Side-chain swaps in a minibinder for the transcriptional repressor RcnR

The target was the transcriptional repressor RcnR: MLCFTRQKKKDAEMSHTVRHKKMLLTRLKKIQGQSTALEKMLSNDEHECAEVLQQLAAIRGAVNGMMLQVIEGHLTDHVVKEPEEDQREADLGVVLQVIKSYLK

The starting binder, our first baseline, had 91 residues: SEIDRDVEGVAAAMRQLRPLLLVKVVETIADVDDRDAPPDNRSIYAMLLRRSIEVTTETLRRMKEEGIDDPEALRELRRALREARRALAAM

Modelled complex:
């Protein structure tokens, strides 16, 4: 995915990228826990359809939040903080496609 | 809510964009066809539209207060604002 492309960066921008990656990985761990809970629910013969749907909705909500965080990070790290005009324009084009793809 | 904070994060990044870059982002959001979107995505889309209107309005106000005379940016921001308002009204 374009938002996970590793690029060599200045030390300060590298620190920002590391913090953003850590935030995304924390959210991913939360989603993994929710997925494990769903697996246990499905393995239990006493589960109900409504409980499964509620857990799926929770996972979908968490994924939506993570996607917004990816969009925000791309805007911040690759457009706002990008000093070179040509690279900034190219990176904006990428983030516009990510926004468009997410919202449809 | 958590999703509200995530939408606010995107808005905060948009506030830092130069005006003509902000225009491109707002117009992209406003041009999304949401008729087939799942209910959650329509809700997030509406939140992003509202924040886009707020950020664009704030940017125009700030340019006036600071005496920034950039006719192209002002014209484009006003157009993007109208587009975002029309998109929100159509929901």

All structures and binding outcomes here were computed, and none was measured.

The first variant, with Glu2 to Asp, Ala13 to Leu and Leu17 to Phe, was predicted to bind far less tightly than the baseline. In the binder's first helix, Glu2 had formed a salt bridge with target Lys30 and Ala13 had rested on target Leu75, while Leu17, in the following loop, lay against target Val79 and Val80. The variant could not be placed reliably. A shorter acid may have lacked reach, or the larger side chains room, but no swap could be singled out.

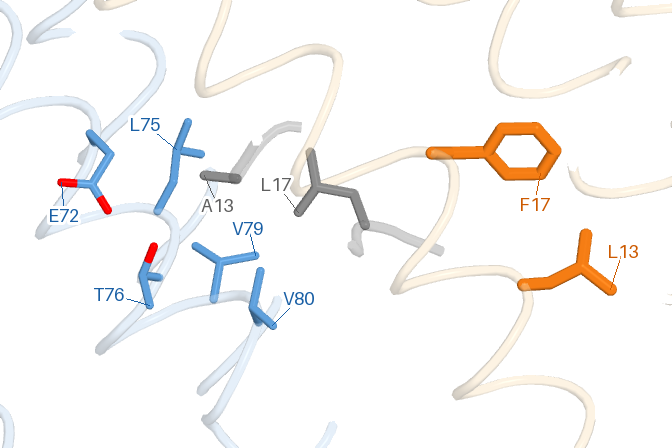
Leu17 to Phe and Ala13 to Leu are overlaid on the baseline pose, with old side chains gray, new ones orange, and target Glu72, Leu75, Thr76, Val79 and Val80 blue. Throughout, dashed lines are the polar contacts of just the one model drawn; the text follows the consensus of the predictions, so the two can differ.

The Arg61 to Glu variant, set against the baseline, was a much weaker binder in the prediction. Arg61, in the binder's third helix, had no consistent contact with the target, yet reversing its charge left no dependable model of the complex. The contacts did not explain this.

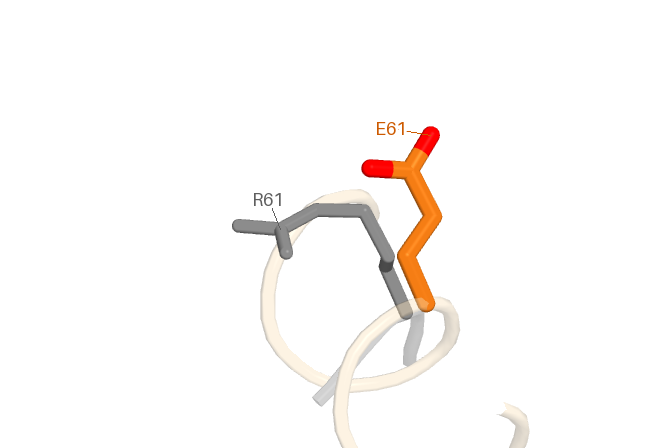
Arg61 to Glu is overlaid on the baseline pose, with no target residue near enough to draw.

With Leu21 to Asp, predicted binding deteriorated sharply. Leu21, in the binder's second helix, had nestled against target Arg88 and Leu92. Aspartate could in principle pair with that arginine, but no clear binding mode emerged. In this sequence, the new charge perhaps could not make up for the lost hydrophobic surface.

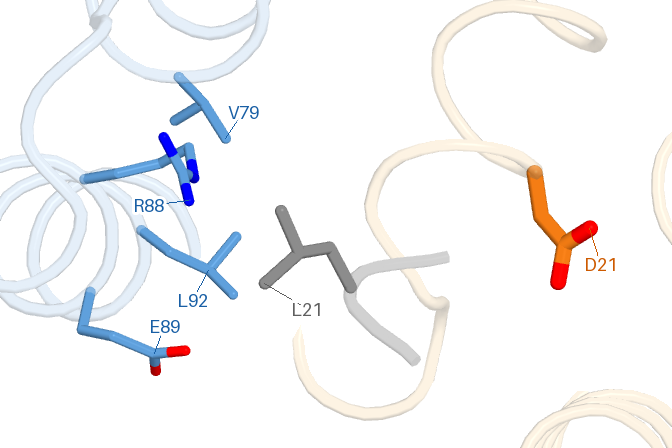
Leu21 to Asp is overlaid on the baseline pose beside target Val79, Arg88, Glu89 and Leu92.

The Arg50 to Gln variant was computed to hold the target far less tightly than the baseline. The swap removed a positive charge from the binder's third helix and left the binder's placement uncertain. Arg50 had no regular partner on the target, so the contacts offered no reason.

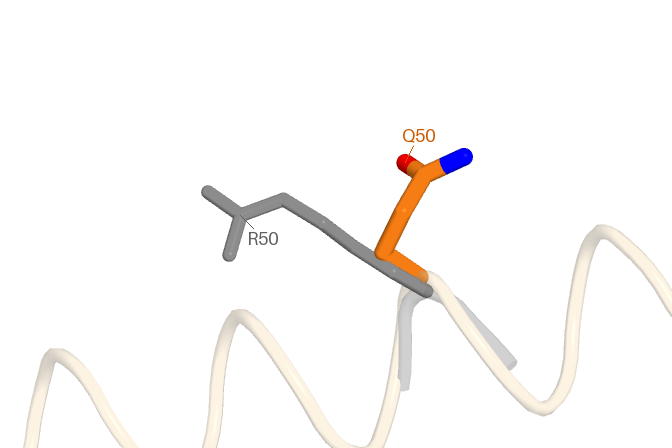
Arg50 to Gln is laid onto the baseline pose, with no target residue within drawing range.

Combining Leu21 to Glu, Lys24 to Ile and Val25 to Met gave a far weaker predicted binder. All three sat in the second helix. Leu21 had touched target Arg88 and Leu92, Lys24 had paired with target Glu89 while leaning on Leu92, and Val25 had only grazed target Leu75, Leu92, Leu96 and Ile99. Rearranging the charged and oily groups along this helix may have spoiled the match, though there was no trustworthy structure to check.

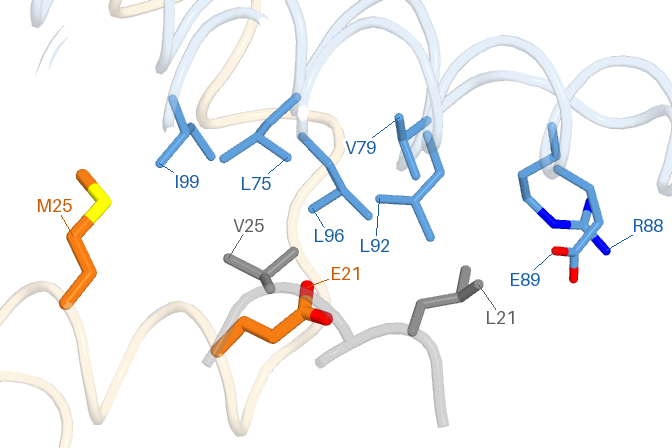
Val25 to Met and Leu21 to Glu are overlaid on the baseline pose, among target residues including Leu75, Arg88, Leu92 and Leu96.

With Gln16 to Leu, Leu21 to Asp and Thr57 to Glu, modelled binding fell steeply. Binder Gln16 had lain against target Val80 and Leu21 against target Arg88 and Leu92, whereas Thr57, in the third helix, had no lasting contact. The variant found no settled position. Asp21 had already fared badly alone on this baseline, and its companions did not rescue it.

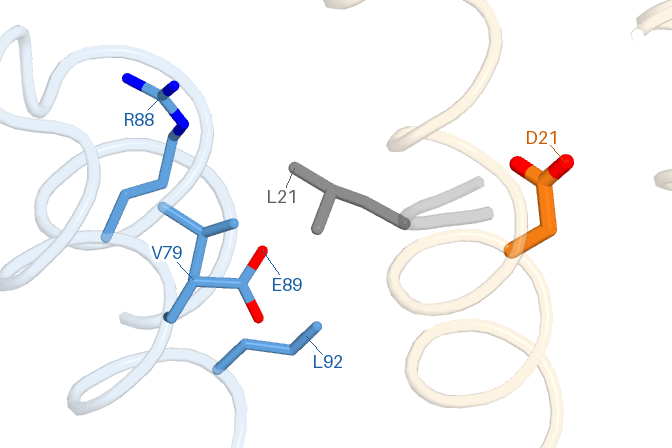
Leu21 to Asp from this variant is laid onto the baseline pose near target Val79, Arg88, Glu89 and Leu92.

The variant carrying Val7 to Tyr, Val32 to Met and Asp40 to Trp was expected to bind much less tightly than the baseline. Binder Val7 had brushed target Leu68, Val32 had met target Leu103 from a loop, and Asp40, in the third helix, had made a salt bridge with target Arg60. No reliable complex resulted. Every swap added bulk and one removed a charge pair, so crowding and the lost bridge were both plausible causes.

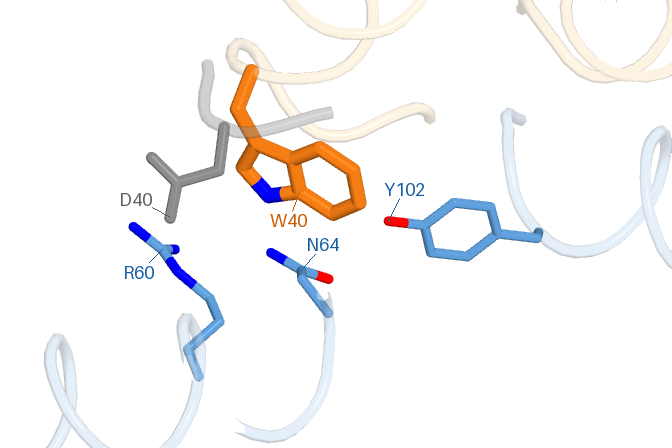
Asp40 to Trp is overlaid on the baseline pose with target Arg60, Asn64 and Tyr102.

Ile44 to Leu, set against the baseline, made a far weaker binder in the calculation. Ile44 had reached from the third helix to target Asn64, Leu68 and Tyr102, and with leucine the docking became uncertain. The two side chains are equal in size but branch at different carbons, which suggested that shape mattered here as well as greasiness.

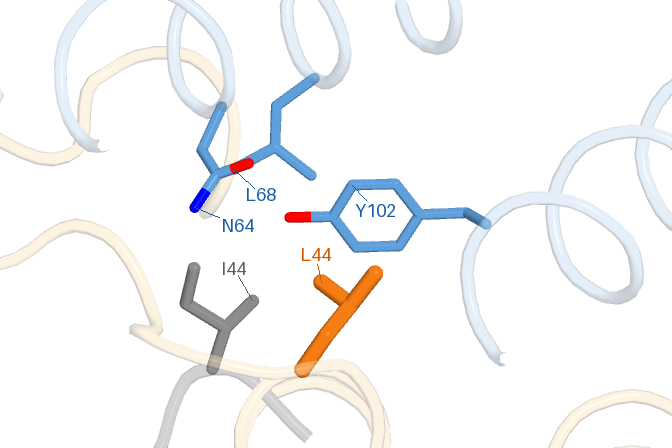
Ile44 to Leu is shown with target Asn64, Leu68 and Tyr102.

With Lys24 to Tyr, predicted binding worsened greatly. The binder's lysine had done two jobs, its charged tip pairing with target Glu89 and its side chain lying on target Leu92. Tyrosine has neither the charge nor the flexibility, which may be why no convincing arrangement appeared.

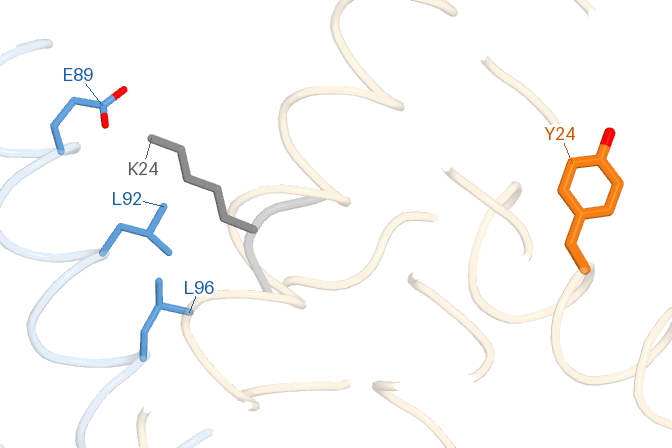
Lys24 to Tyr is laid onto the baseline pose beside target Glu89, Leu92 and Leu96.

The variant carrying Tyr45 to Arg, Arg50 to Gln and Arg61 to Glu was predicted to bind far more tightly than the baseline. All three lay in the third helix. Arg45 rested on target Leu103 as the tyrosine had, presumably using its long hydrocarbon stem, while Gln50 and Glu61 still had no consistent target partner. Those two swaps had each done badly alone, which pointed to Arg45 or to the combination, but Arg45 was never tried by itself and the contacts did not explain the gain. All three swaps went forward as the new baseline.

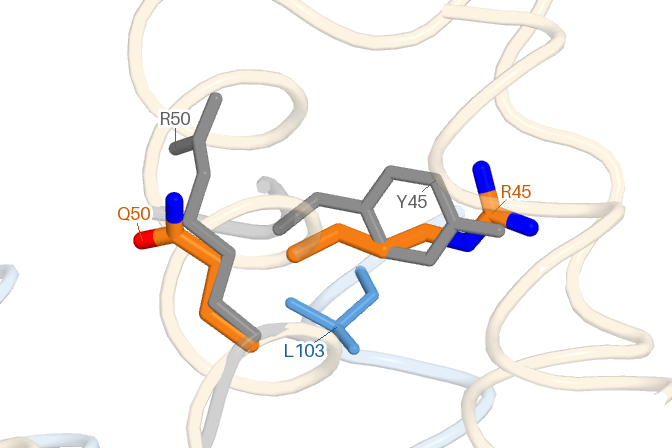
Tyr45 to Arg and Arg50 to Gln are shown with target Leu103.

The Val10 to Trp variant, set against this new baseline, was a much weaker predicted binder. Val10, in the first helix, had fitted among target Leu68, Ile71 and Glu72, and tryptophan kept only Ile71. The binder shifted, losing the contacts of its Ala13 with target Leu75 and its Val25 with target Leu96. The ring was probably too large for the space.

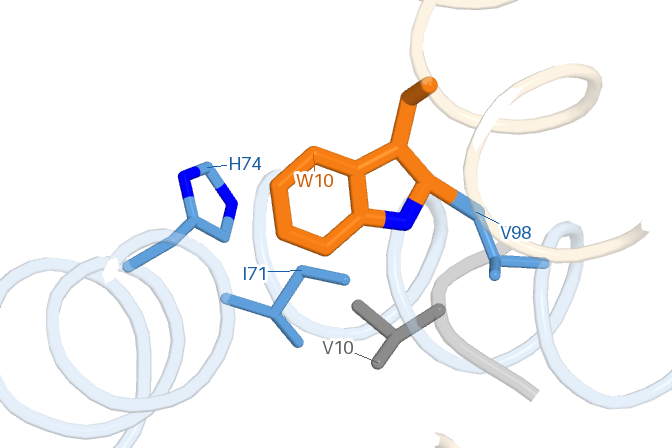
Val10 to Trp is shown with target Ile71, His74 and Val98, the old binder laid onto the new pose.

With Leu17 to Arg, Arg18 to Ala and Lys24 to Phe, computed binding dropped far below the baseline. Removing the binder's loop residue Arg18 should have eased repulsion from nearby target Arg88. However, the variant also put a charge where Leu17 had met target Val79 and Val80, and removed the lysine that paired with target Glu89. Those costs may have dominated, although its placement was too uncertain to tell.

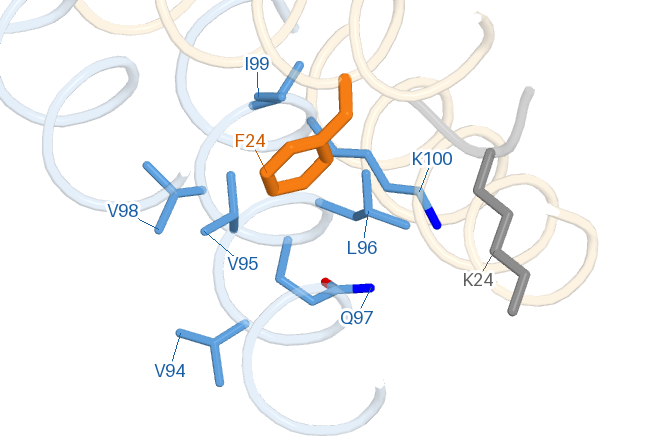
Lys24 to Phe is overlaid on the baseline pose, with the target stretch from Val94 to Lys100.

The Leu21 to Asp variant of the current baseline was predicted to bind more tightly than that baseline. Where leucine had simply touched target Arg88, aspartate formed a salt bridge with it while staying against target Leu92. Binder Arg18 also came to rest on target Arg88, and binder Val32 and Ala37 gained contact with target Lys104. An acid plausibly suited a spot where two arginines came close. The same swap had been very damaging in the starting design, so perhaps the bridge paid off only once the third-helix swaps had steadied the complex. Asp21 joined the baseline.

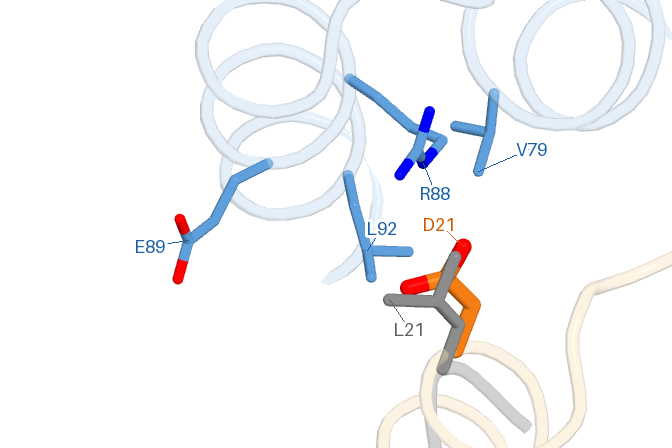
Leu21 to Asp is shown with target Val79, Arg88, Glu89 and Leu92.

Ala13 to Tyr, compared with that updated baseline, gave a far weaker binder in the model. The binder's alanine had sat against target Leu75, whereas tyrosine found no stable contact and the binder lay differently on the target. Most likely, a space that suited a methyl group could not take a ring.

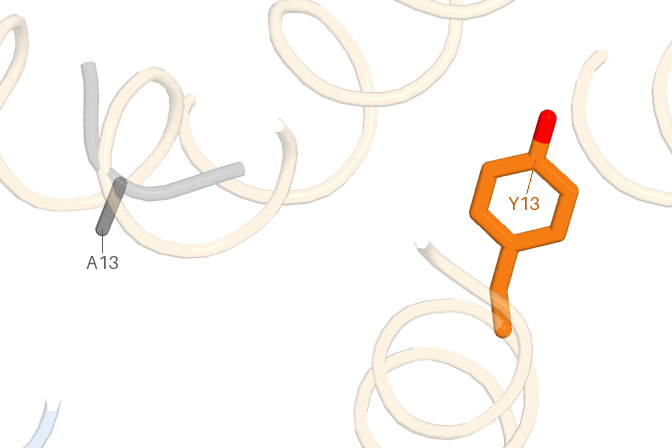
Ala13 to Tyr is shown with the old binder laid onto the new pose and no target residue close enough to draw.

With Ala13 to Gly, Gln16 to Phe and Val32 to Asp, predicted binding deteriorated severely. Ala13 had touched target Leu75, Gln16 target Val80, and Val32 target Leu103 and Lys104, but the variant had no well-defined position. Glycine may have loosened the helix, phenylalanine may have been too bulky, or aspartate may have sat poorly against leucine. Their effects could not be separated.

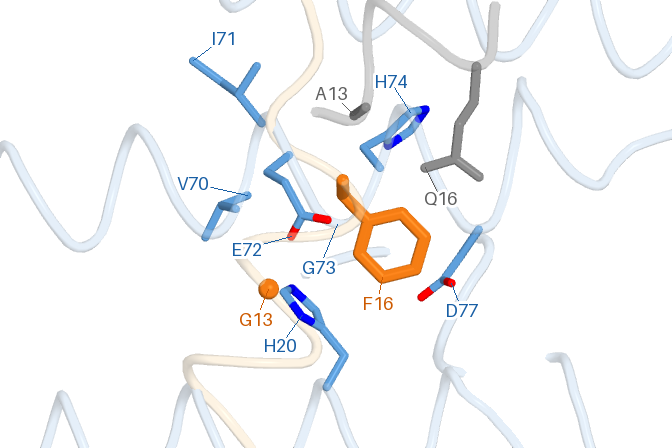
Gln16 to Phe and Ala13 to Gly are overlaid on the baseline pose, among target residues including Ile71, Glu72, His74 and Asp77.

The Asp34 to Glu variant was computed to bind much less tightly than the baseline. Asp34, in a binder loop, had only skimmed target Leu103. Glutamate made no persistent contact, and the binder adopted a different pose. So faint a contact did not account for so large a loss.

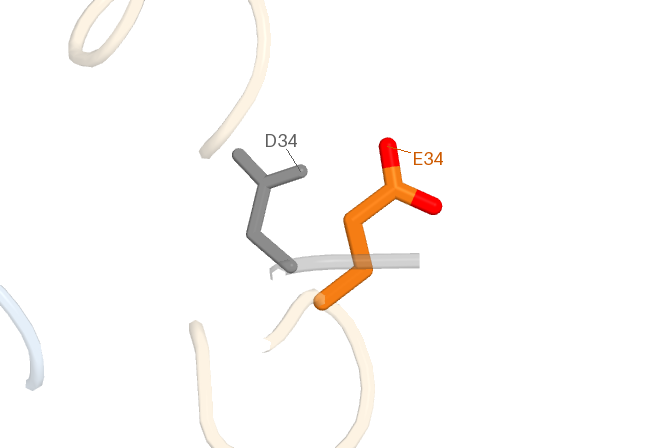
Asp34 to Glu is shown with the old binder laid onto the new pose and no target residue within drawing range.

The best design overall therefore carried Leu21 to Asp, Tyr45 to Arg, Arg50 to Gln and Arg61 to Glu. Its interface was modelled with confidence, and it was predicted to bind far better than the start.

Its sequence was: SEIDRDVEGVAAAMRQLRPLDLVKVVETIADVDDRDAPPDNRSIRAMLLQRSIEVTTETLERMKEEGIDDPEALRELRRALREARRALAAM

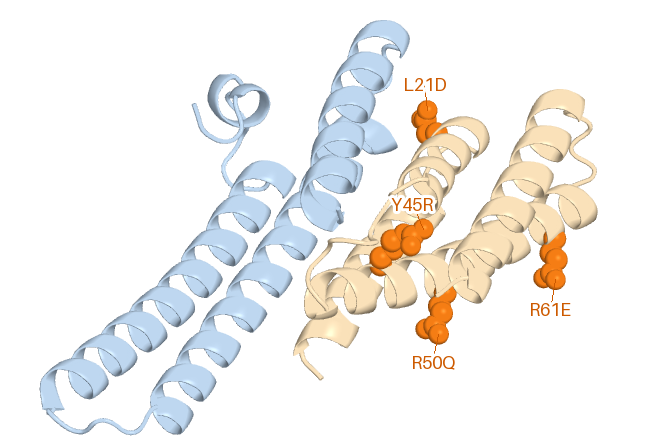
The whole final complex is shown with the target pale blue, the binder pale orange, and the side chains that differ from the start as orange spheres.

So what did this target want? The predictions favored a binder with compact, mostly hydrophobic side chains at the heart of the interface: Val10 and Ile44 around target Leu68, Ala13 on target Leu75, Leu17 on target Val79 and Val80, Val25 and Thr28 on target Leu96, and Val32 and Leu48 on target Leu103. Around these, the binder's acids Glu2, Asp6, Asp21 and Asp40 met target Lys30, Arg27, Arg88 and Arg60 respectively, and binder Asn41 hydrogen-bonded to the backbone of target Tyr102. Many of these positions were never tested singly.

The predictions also favored binder Arg45, Gln50 and Glu61 as a set, and Asp21 only with that set in place. They went against aromatic rings at binder positions 10, 13 and 24, and against even the mild-looking Ile44 to Leu and Asp34 to Glu. Each of those verdicts belonged to the baseline on which it was reached, and as Asp21 showed, a rejected swap could be worth another try once the baseline had changed.